# Reading a nanobody interface on a CysQ nucleotidase

The target was a 3'(2'),5'-bisphosphate nucleotidase of the CysQ family from Caulobacteraceae, possibly a single domain of the full protein. Its binding site combined a helical face, a short stretch of strand and nearby loops.

Target sequence: PIRVRERPADAVALVSHSISDEDALRLAARNGCTQWQGMDSSLKFCLIAEGRFDAYPRTGPTSEWDTAAGQAVLEAAGGRVLAEDGRPLAYGKPGFLNGPFSAIGA

The binder, a 116-residue nanobody, started as: QVQLQESGGGLVQAGGSLRLSCVASGRSISNNVMVWFRQAPGKERKFVAAILNSVTEYAESVKGRFTISRDNAKNTVHLQMNSLKPEDTAVYYCHSFDRYTGTTYWGKGTQVTVSS

Computed backbone of the complex, before any changes:
């Protein structure tokens, strides 16, 4: 069984490997993180679910099929995936498109 | 290795100002993310402000009142705290993140107490 970790004060966000340092700081800080690591997007939900990282903020577009399995894994491990309005990321939307979201552990 | 030492804390009346300093020794912090955190009694340590190069970020609760800055020649980071409120009472910690090595450092903290 996997579990999100208790969030440390110096929490770590997973971001695009190609992000600039300045954009990474802004995005991480928005999500309560002061550190970040670039990472392939396919693994990010699982790494948070395993308690290895704390947040995955996403500003670019995704489809519901890009996020559904990862969200299920993360939520089963105690995490959350939140839309910009703070509500859980929903499914069945027109066009099956997501807006920005944050996947978070504890 | 980097060692961080905070100073400038103290007791201040609400509405007042304090300026915190964090002096680093050992290695240059000019390329590091420098962060101020604070921890109120019985609470978790919380983000206050961060600086990397010329980019700054602030917690919403301090935006417009606190200003983070750095003086690379003195290997020092500052936090100017204006319009202080009792809820700003906390131990303030300096934190350094070297994004290239992944290494982090914490200072020992400096107490700020804001009275009504």
């Amino acid at each position: 069984p996997i579990r999100v970790r208790e969030r440390p004060a110096d929490a770590v966000a997973l971001v695009s490997h190609s992000i600039s340092d300045e954009d990474a700081l802004r995005l991480a800080a928005r999500n309560g993180c002061t550190q970040w690591q670039g990472m392939d997007s396919s693994l990010k939900f699982c790494l948070i679910a395993e308690g290895r990282f704390d947040a995955y903020p996403r500003t670019g577009p995704t489809s519901e099929w890009d996020t559904a399995a990862g969200q299920a894994v993360l939520e089963a491990a105690g995490g959350r995936v939140l839309a910009e309005d703070g509500r859980p990321l929903a499914y069945g939307k027109p066009g099956f498109l997501n807006g920005p979201f944050s996947a978070i552990g504890a | 290795q980097v060692q961080l030492q905070e100073s400038g804390g103290g007791l201040v009346q609400a509405g007042g100002s304090l300026r915190l300093s964090c002096v680093a020794s050992g290695r240059s912090i000019s390329n590091n993310v420098m962060v101020w955190f604070r921890q109120a009694p019985g609470k978790e340590r919380k983000f206050v402000a961060a600086i990397l190069n010329s980019v700054t970020e602030y917690a919403e609760s301090v935006k417009g009142r606190f200003t983070i800055s750095r003086d690379n020649a003195k290997n020092t980071v500052h936090l100017q705290m204006n319009s202080l409120k009792p809820e700003d009472t906390a131990v303030y910690y300096c934190h350094s993140f070297d994004r290239y090595t992944g290494t982090t450092y914490w200072g020992k903290g400096t107490q700020v107490t804001v009275s009504s």

Residues are numbered sequentially along each chain, without an antibody numbering scheme. All structures and effects on binding described here were computed, and none has been tested by experiment.

On the target, the helical face presented Asp21, Glu22, Leu25, Arg26 and Ala29. The strand supplied Gln35, Trp36 and Gln37, and the loops added Ala9, Asp10 and Gly32 through Thr34. Each variant was compared with the reference, meaning the best design up to that point. Mutations always refer to the nanobody.

## CDR2, the helix and the neighboring loop

The first variant combined L52I and V55I, and it ranked worse than the starting design. In CDR2, Leu52 had rested against the target's Asp21 and Trp36, while Val55 lay along its Glu22, Leu25 and Arg26. With the two isoleucines, the nanobody could not be placed reliably. Both mutations kept the greasy character, which suggested that shape mattered, though either could have been responsible.

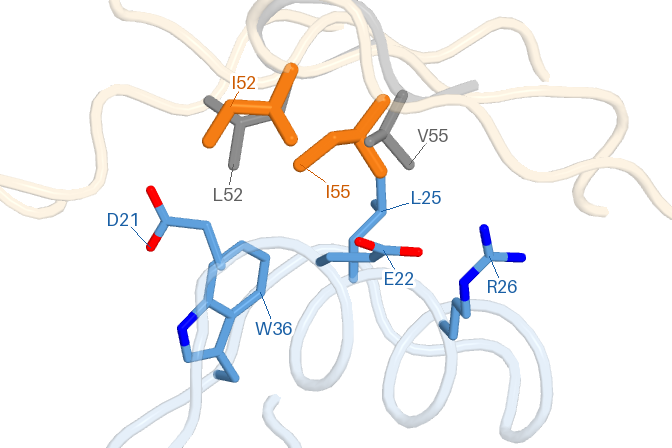
L52I and V55I near target Asp21, Glu22, Leu25, Arg26 and Trp36, with old side chains in gray, new ones in orange and target residues in blue. These views use one predicted model apiece and draw its polar contacts as dashes; some don't hold up in repeat predictions, and the text doesn't count them.

L52S on its own was predicted to be severely damaging. The modeled complex became uncertain once leucine no longer bridged the target's Asp21 and Trp36. Serine is short and polar, and it probably left too little nonpolar surface to bury between helix and strand.

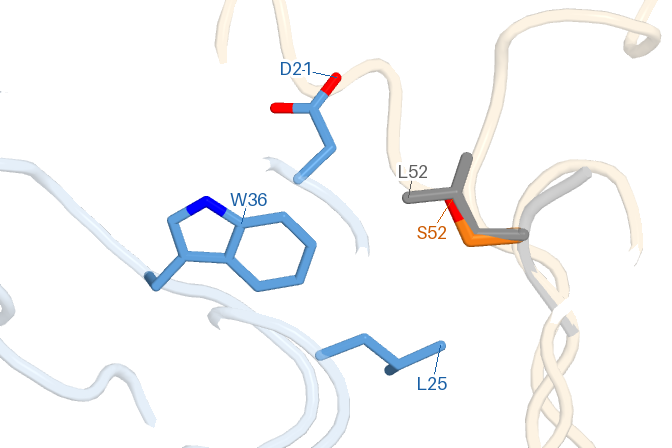
L52S beside target Asp21, Leu25 and Trp36, with the variant overlaid on the reference pose.

With V35L, in CDR1, predicted binding was essentially unchanged. Valine had touched the target's Thr34, and leucine did the same. There seemed to be room for an extra carbon but nothing new for it to reach, so Val35 stayed.

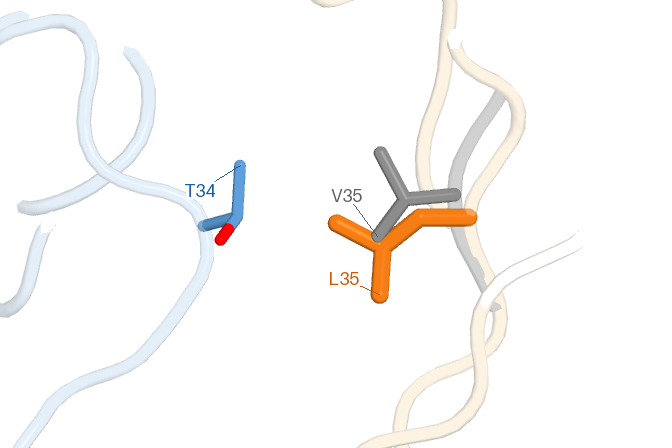
V35L next to target Thr34.

Back in CDR2, E57H ranked far worse. Glu57 had lain against the target's Arg26 and Ala29 and formed a salt bridge with the arginine. The histidine variant had no dependable binding geometry. It gave up the charge pair and put a rigid, polar ring against the helix, and either change may have contributed.

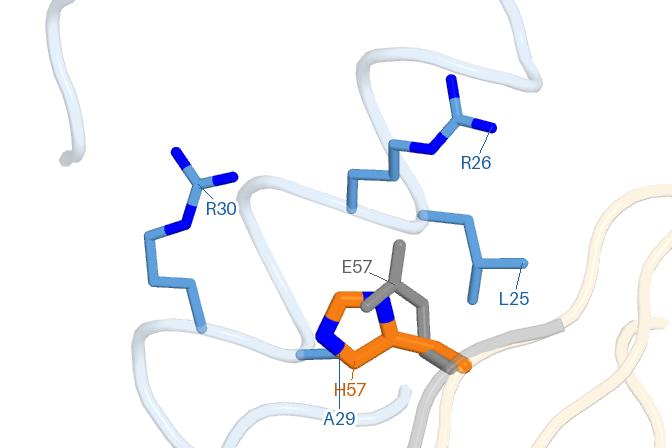
E57H among target Leu25, Arg26, Ala29 and Arg30.

Predicted binding also fell sharply with E57K, which again left the nanobody's position unresolved. Lysine reversed the charge that had paired with the target's Arg26, making repulsion between the two a plausible cause.

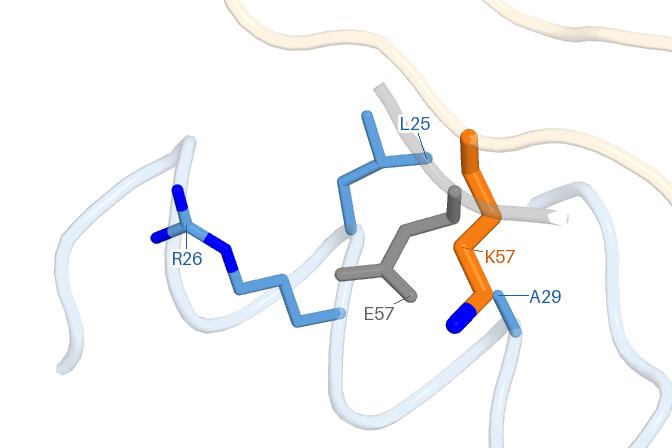
E57K facing target Leu25, Arg26 and Ala29.

L52F ranked better and became the new reference. Phenylalanine kept leucine's contact with the target's Asp21 and traded the one with Trp36 for Glu22. Elsewhere, the nanobody's His95 gained a hydrogen bond to target Asp10. Even acidic residues have nonpolar carbons near the backbone, and a broad, flat ring may have covered these better than leucine did.

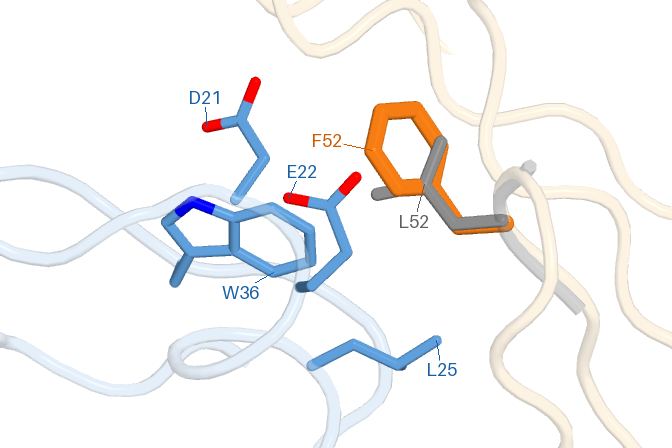
L52F with target Asp21, Glu22, Leu25 and Trp36.

Pairing A50W with V55Y was predicted to be highly damaging. The nanobody's Ala50 had only grazed the target's Leu25, whereas Val55 already sat against the helix. No convincing complex emerged with large aromatics at both CDR2 positions. Crowding was a likely explanation, but it could not be assigned to one ring.

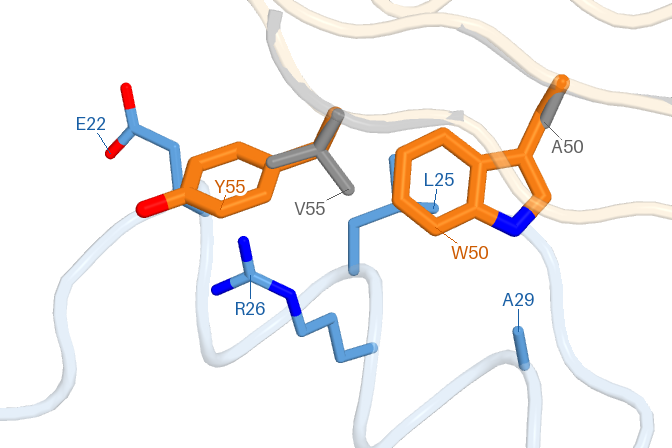
A50W and V55Y near target Glu22, Leu25, Arg26 and Ala29, with the variant superimposed on the reference pose.

## CDR3 and the strand

G102Q and T104A, both in CDR3, were tolerated in the prediction, ranking about level with the reference. Gly102 had brushed the target's Gln35, and glutamine made similarly faint contact with Trp36 and Gln37. Position 104 remained at the fringe of target Asp10 and Gln35, while the nanobody's Phe97 lost its contact with Trp36. Neither mutated position appeared to bear much load in this variant, and it was not carried forward.

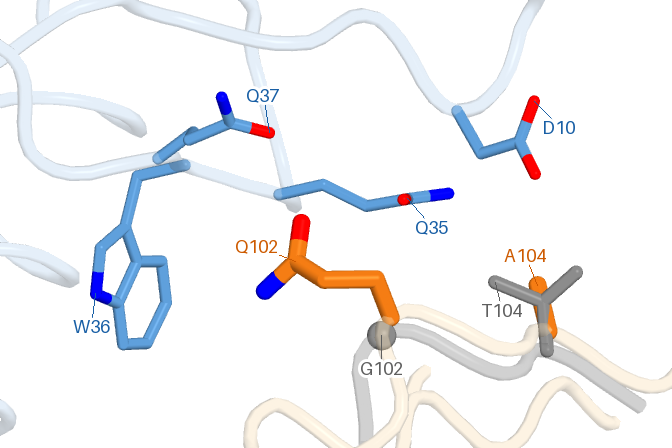
G102Q and T104A near target Asp10, Gln35, Trp36 and Gln37.

The combination of F52V and T104H ranked far worse and yielded no trustworthy placement. Valine removed the ring that had covered the target's Asp21 and Glu22, while histidine added bulk where Thr104 had made little contact. Given the earlier result with serine, shrinking position 52 was the stronger suspect, although the histidine could also have interfered.

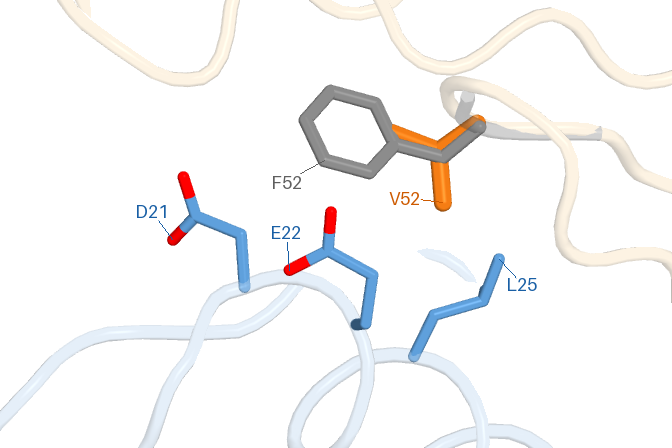
F52V beside target Asp21, Glu22 and Leu25, with the variant overlaid on the reference pose.

F97W together with G102K improved predicted binding, and both mutations entered the reference. Tryptophan preserved phenylalanine's contacts with the target's Gln35 and Trp36 and added a hydrogen bond to Gln35. Lysine reached out from the former glycine position to hydrogen-bond with target Gln37. Unlike phenylalanine and glycine, both have side-chain donors, which plausibly suited this glutamine-bearing strand. Their separate contributions remained unknown.

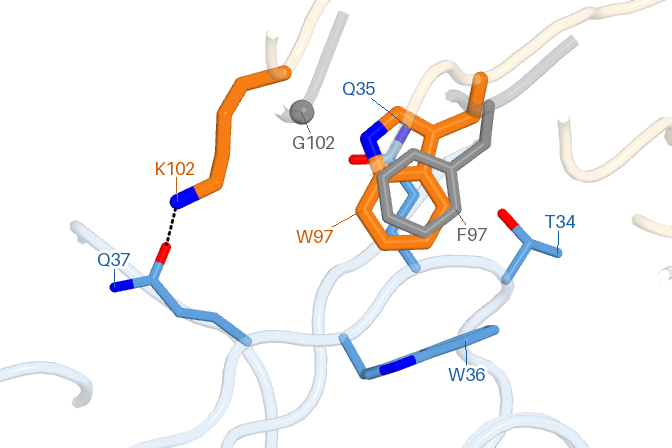
F97W and G102K along target Thr34, Gln35, Trp36 and Gln37.

## Around the target's Asp21 and Trp36

A variant carrying V55F and R99D showed greatly reduced predicted binding. In CDR3, Arg99 had formed a salt bridge with the target's Asp21 and leaned against its Trp36. Aspartate put a negative charge near that acidic partner, while phenylalanine enlarged the side chain facing target Glu22, Leu25 and Arg26. The resulting complex was too uncertain to read, so repulsion and crowding both remained possible causes.

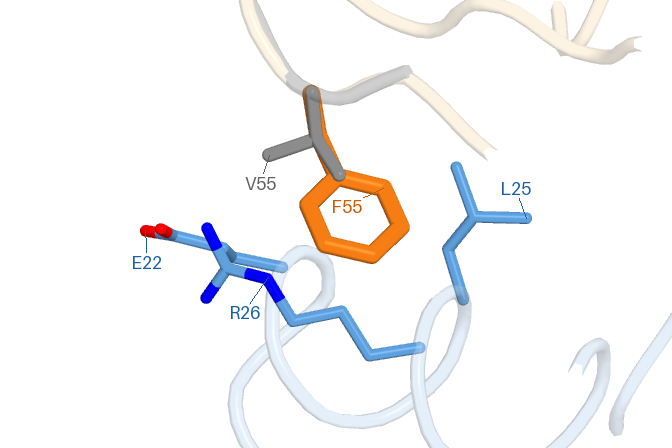
V55F facing target Glu22, Leu25 and Arg26.

V33E with F52W ranked far below the reference. Val33, in CDR1, had given the target's Trp36 a small nonpolar neighbor, and Phe52 was in contact with its Asp21. The variant found no well-defined position on the target. Burying a carboxylate beside Trp36 would probably be costly, and tryptophan may have outgrown the space at position 52.

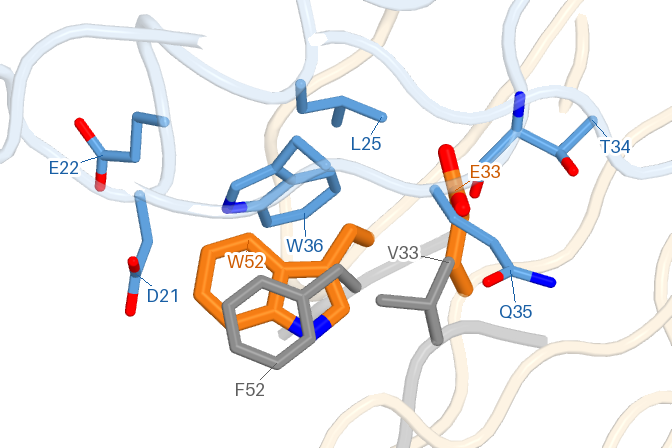
V33E and F52W amid target Asp21, Glu22, Leu25, Thr34, Gln35 and Trp36.

F52S and E57D were together predicted to be very damaging, and the binding mode again became unclear. Serine removed the ring from the target's Asp21, echoing the earlier L52S mutation. In the current reference, Glu57 lay against target Leu25, Arg26 and Ala29 without its original salt bridge. Aspartate kept the charge but offered less chain for those contacts. The serine alone might have explained the loss.

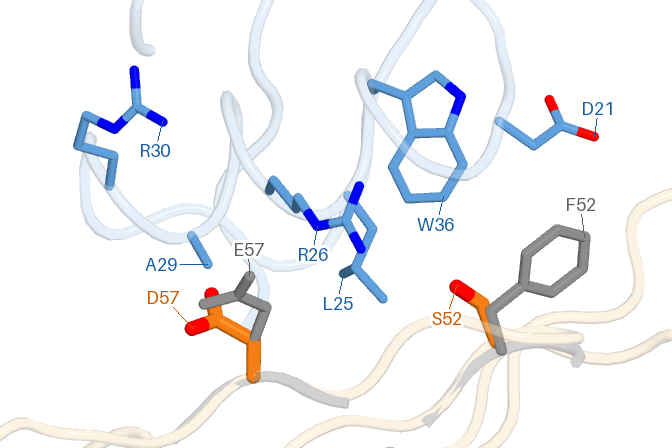
F52S and E57D near target Asp21, Leu25, Arg26, Ala29, Arg30 and Trp36, with the variant superimposed on the reference pose.

Predicted binding dropped steeply for V55Y plus R99H. Tyrosine retained valine's contact with the target's Glu22 but lost Leu25 and Arg26. Histidine still touched target Trp36, yet the contact and salt bridge with Asp21 were gone. The nanobody's Glu57 regained its salt bridge to Arg26, which evidently did not compensate. Both mutations seemed to loosen the hold on the helix.

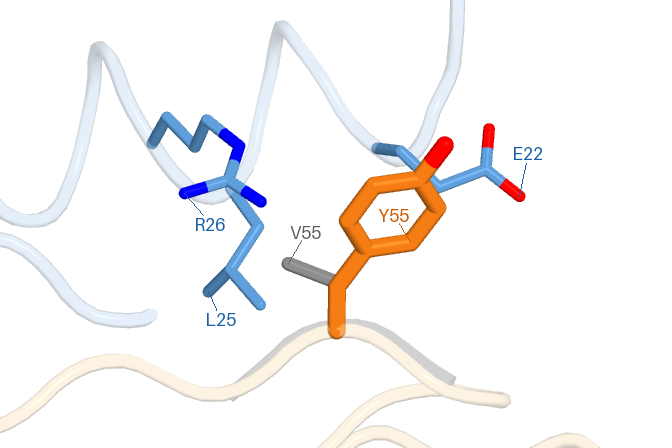
V55Y beside target Glu22, Leu25 and Arg26.

V33L and V55I each added just one carbon, and the pair ranked much worse. Leu33 kept the target's Trp36 and also reached Leu25, while Ile55 met Asp21 and Glu22 but let go of Leu25 and Arg26. Further away, the nanobody's Phe47, Ala50 and His95 picked up target Ala29, Leu25 and Thr34, respectively. Its Val35 lost Thr34, and its Phe37 lost Ala9 and Asp10. Such widespread changes suggested that the extra bulk had shifted the whole nanobody into a poorer fit.

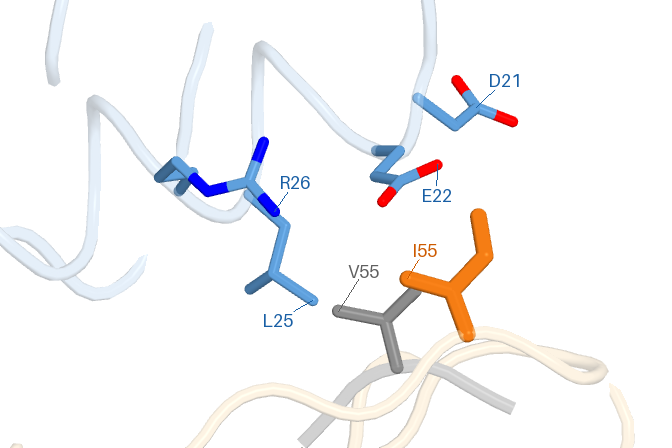
V55I near target Asp21, Glu22, Leu25 and Arg26.

## The helix at Leu25 and Ala29

A50P with E57I was predicted to be advantageous, and this variant became the reference. Proline made firm contact with the target's Leu25, which alanine had only skimmed. Isoleucine covered the same Leu25, Arg26 and Ala29 as glutamate had. In the nanobody framework, Phe47 gained contacts with target Ala29 and Gly32, and Trp106 with Ala9.

A nonpolar surface appeared to suit this part of the helix, although neither mutation could be credited alone. The result also showed that position 57 did not need a negative charge in this setting. Histidine and lysine may therefore have suffered from their own shape or polarity as well as from the missing salt bridge.

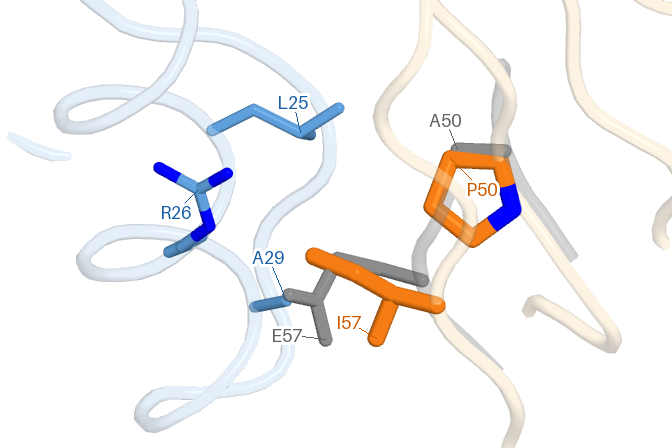
A50P and E57I against target Leu25, Arg26 and Ala29.

P50A combined with V55N ranked worse. Restoring alanine removed the steady contact with the target's Leu25. Asparagine kept Glu22 and formed a hydrogen bond to Arg26, but it also abandoned Leu25. The nanobody's Phe47 lost target Ala29 and Gly32, and its Phe52 lost Glu22. The new hydrogen bond apparently could not repay the lost nonpolar contact, and Pro50 and Val55 were retained.

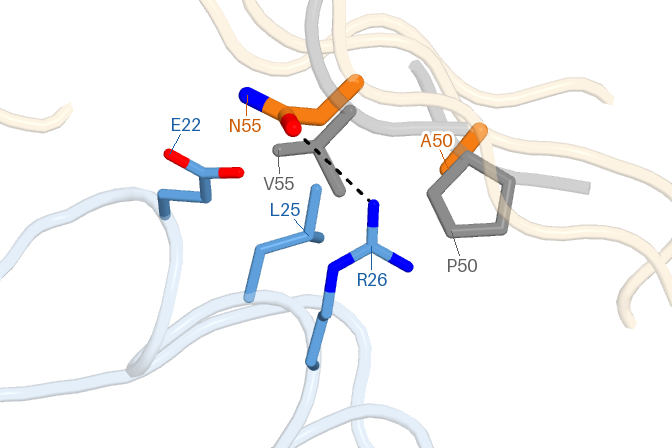
P50A and V55N near target Glu22, Leu25 and Arg26.

## The whole interface

The best design overall carried A50P, L52F, E57I, F97W and G102K. It ranked far better than the starting nanobody, and its interface was predicted with confidence.

Final sequence: QVQLQESGGGLVQAGGSLRLSCVASGRSISNNVMVWFRQAPGKERKFVAPIFNSVTIYAESVKGRFTISRDNAKNTVHLQMNSLKPEDTAVYYCHSWDRYTKTTYWGKGTQVTVSS

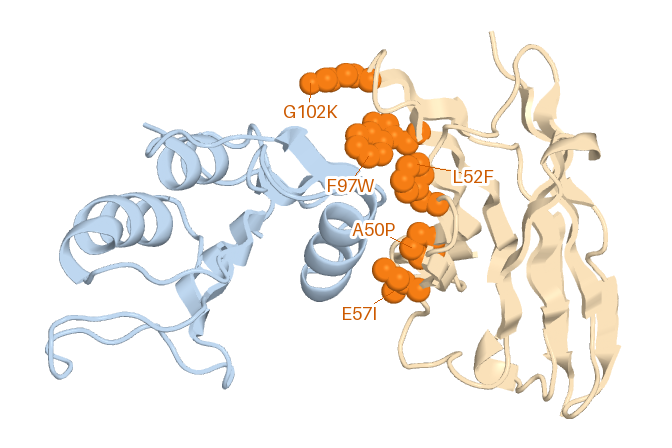
The final complex, with the target in pale blue, the nanobody in pale orange and the side chains that differ from the start as orange spheres.

Along the target's helix, the predictions favored a closely fitted, mostly nonpolar CDR2. Phenylalanine at position 52, over target Asp21 and Glu22, was the only gain traced to a single mutation. Pro50 and Ile57 were favored as a pair around target Leu25, alongside a compact Val55. The nanobody's Asn53 and Arg99 supplied polar partners for target Glu22 and Asp21.

On the strand, the models preferred Trp97 and Lys102 together, hydrogen-bonded to the target's Gln35 and Gln37, with the nanobody's small Val33 beside target Trp36. The target's loops were held by the nanobody's Val35, His95 and framework residues Phe37, Arg45, Phe47 and Trp106. Leucine at position 35 was tolerated, as was the pairing of Gln102 with Ala104.

The predictions argued most directly against serine at position 52 and histidine or lysine at 57. Every variant that replaced Val33, Val55, Arg99 or Phe52 also ranked worse, though always with a second mutation present. Overall, they favored nonpolar cover for the target's Leu25, a positive partner for its Asp21 and hydrogen-bond donors along its strand, without extra bulk at nanobody positions 33 and 55.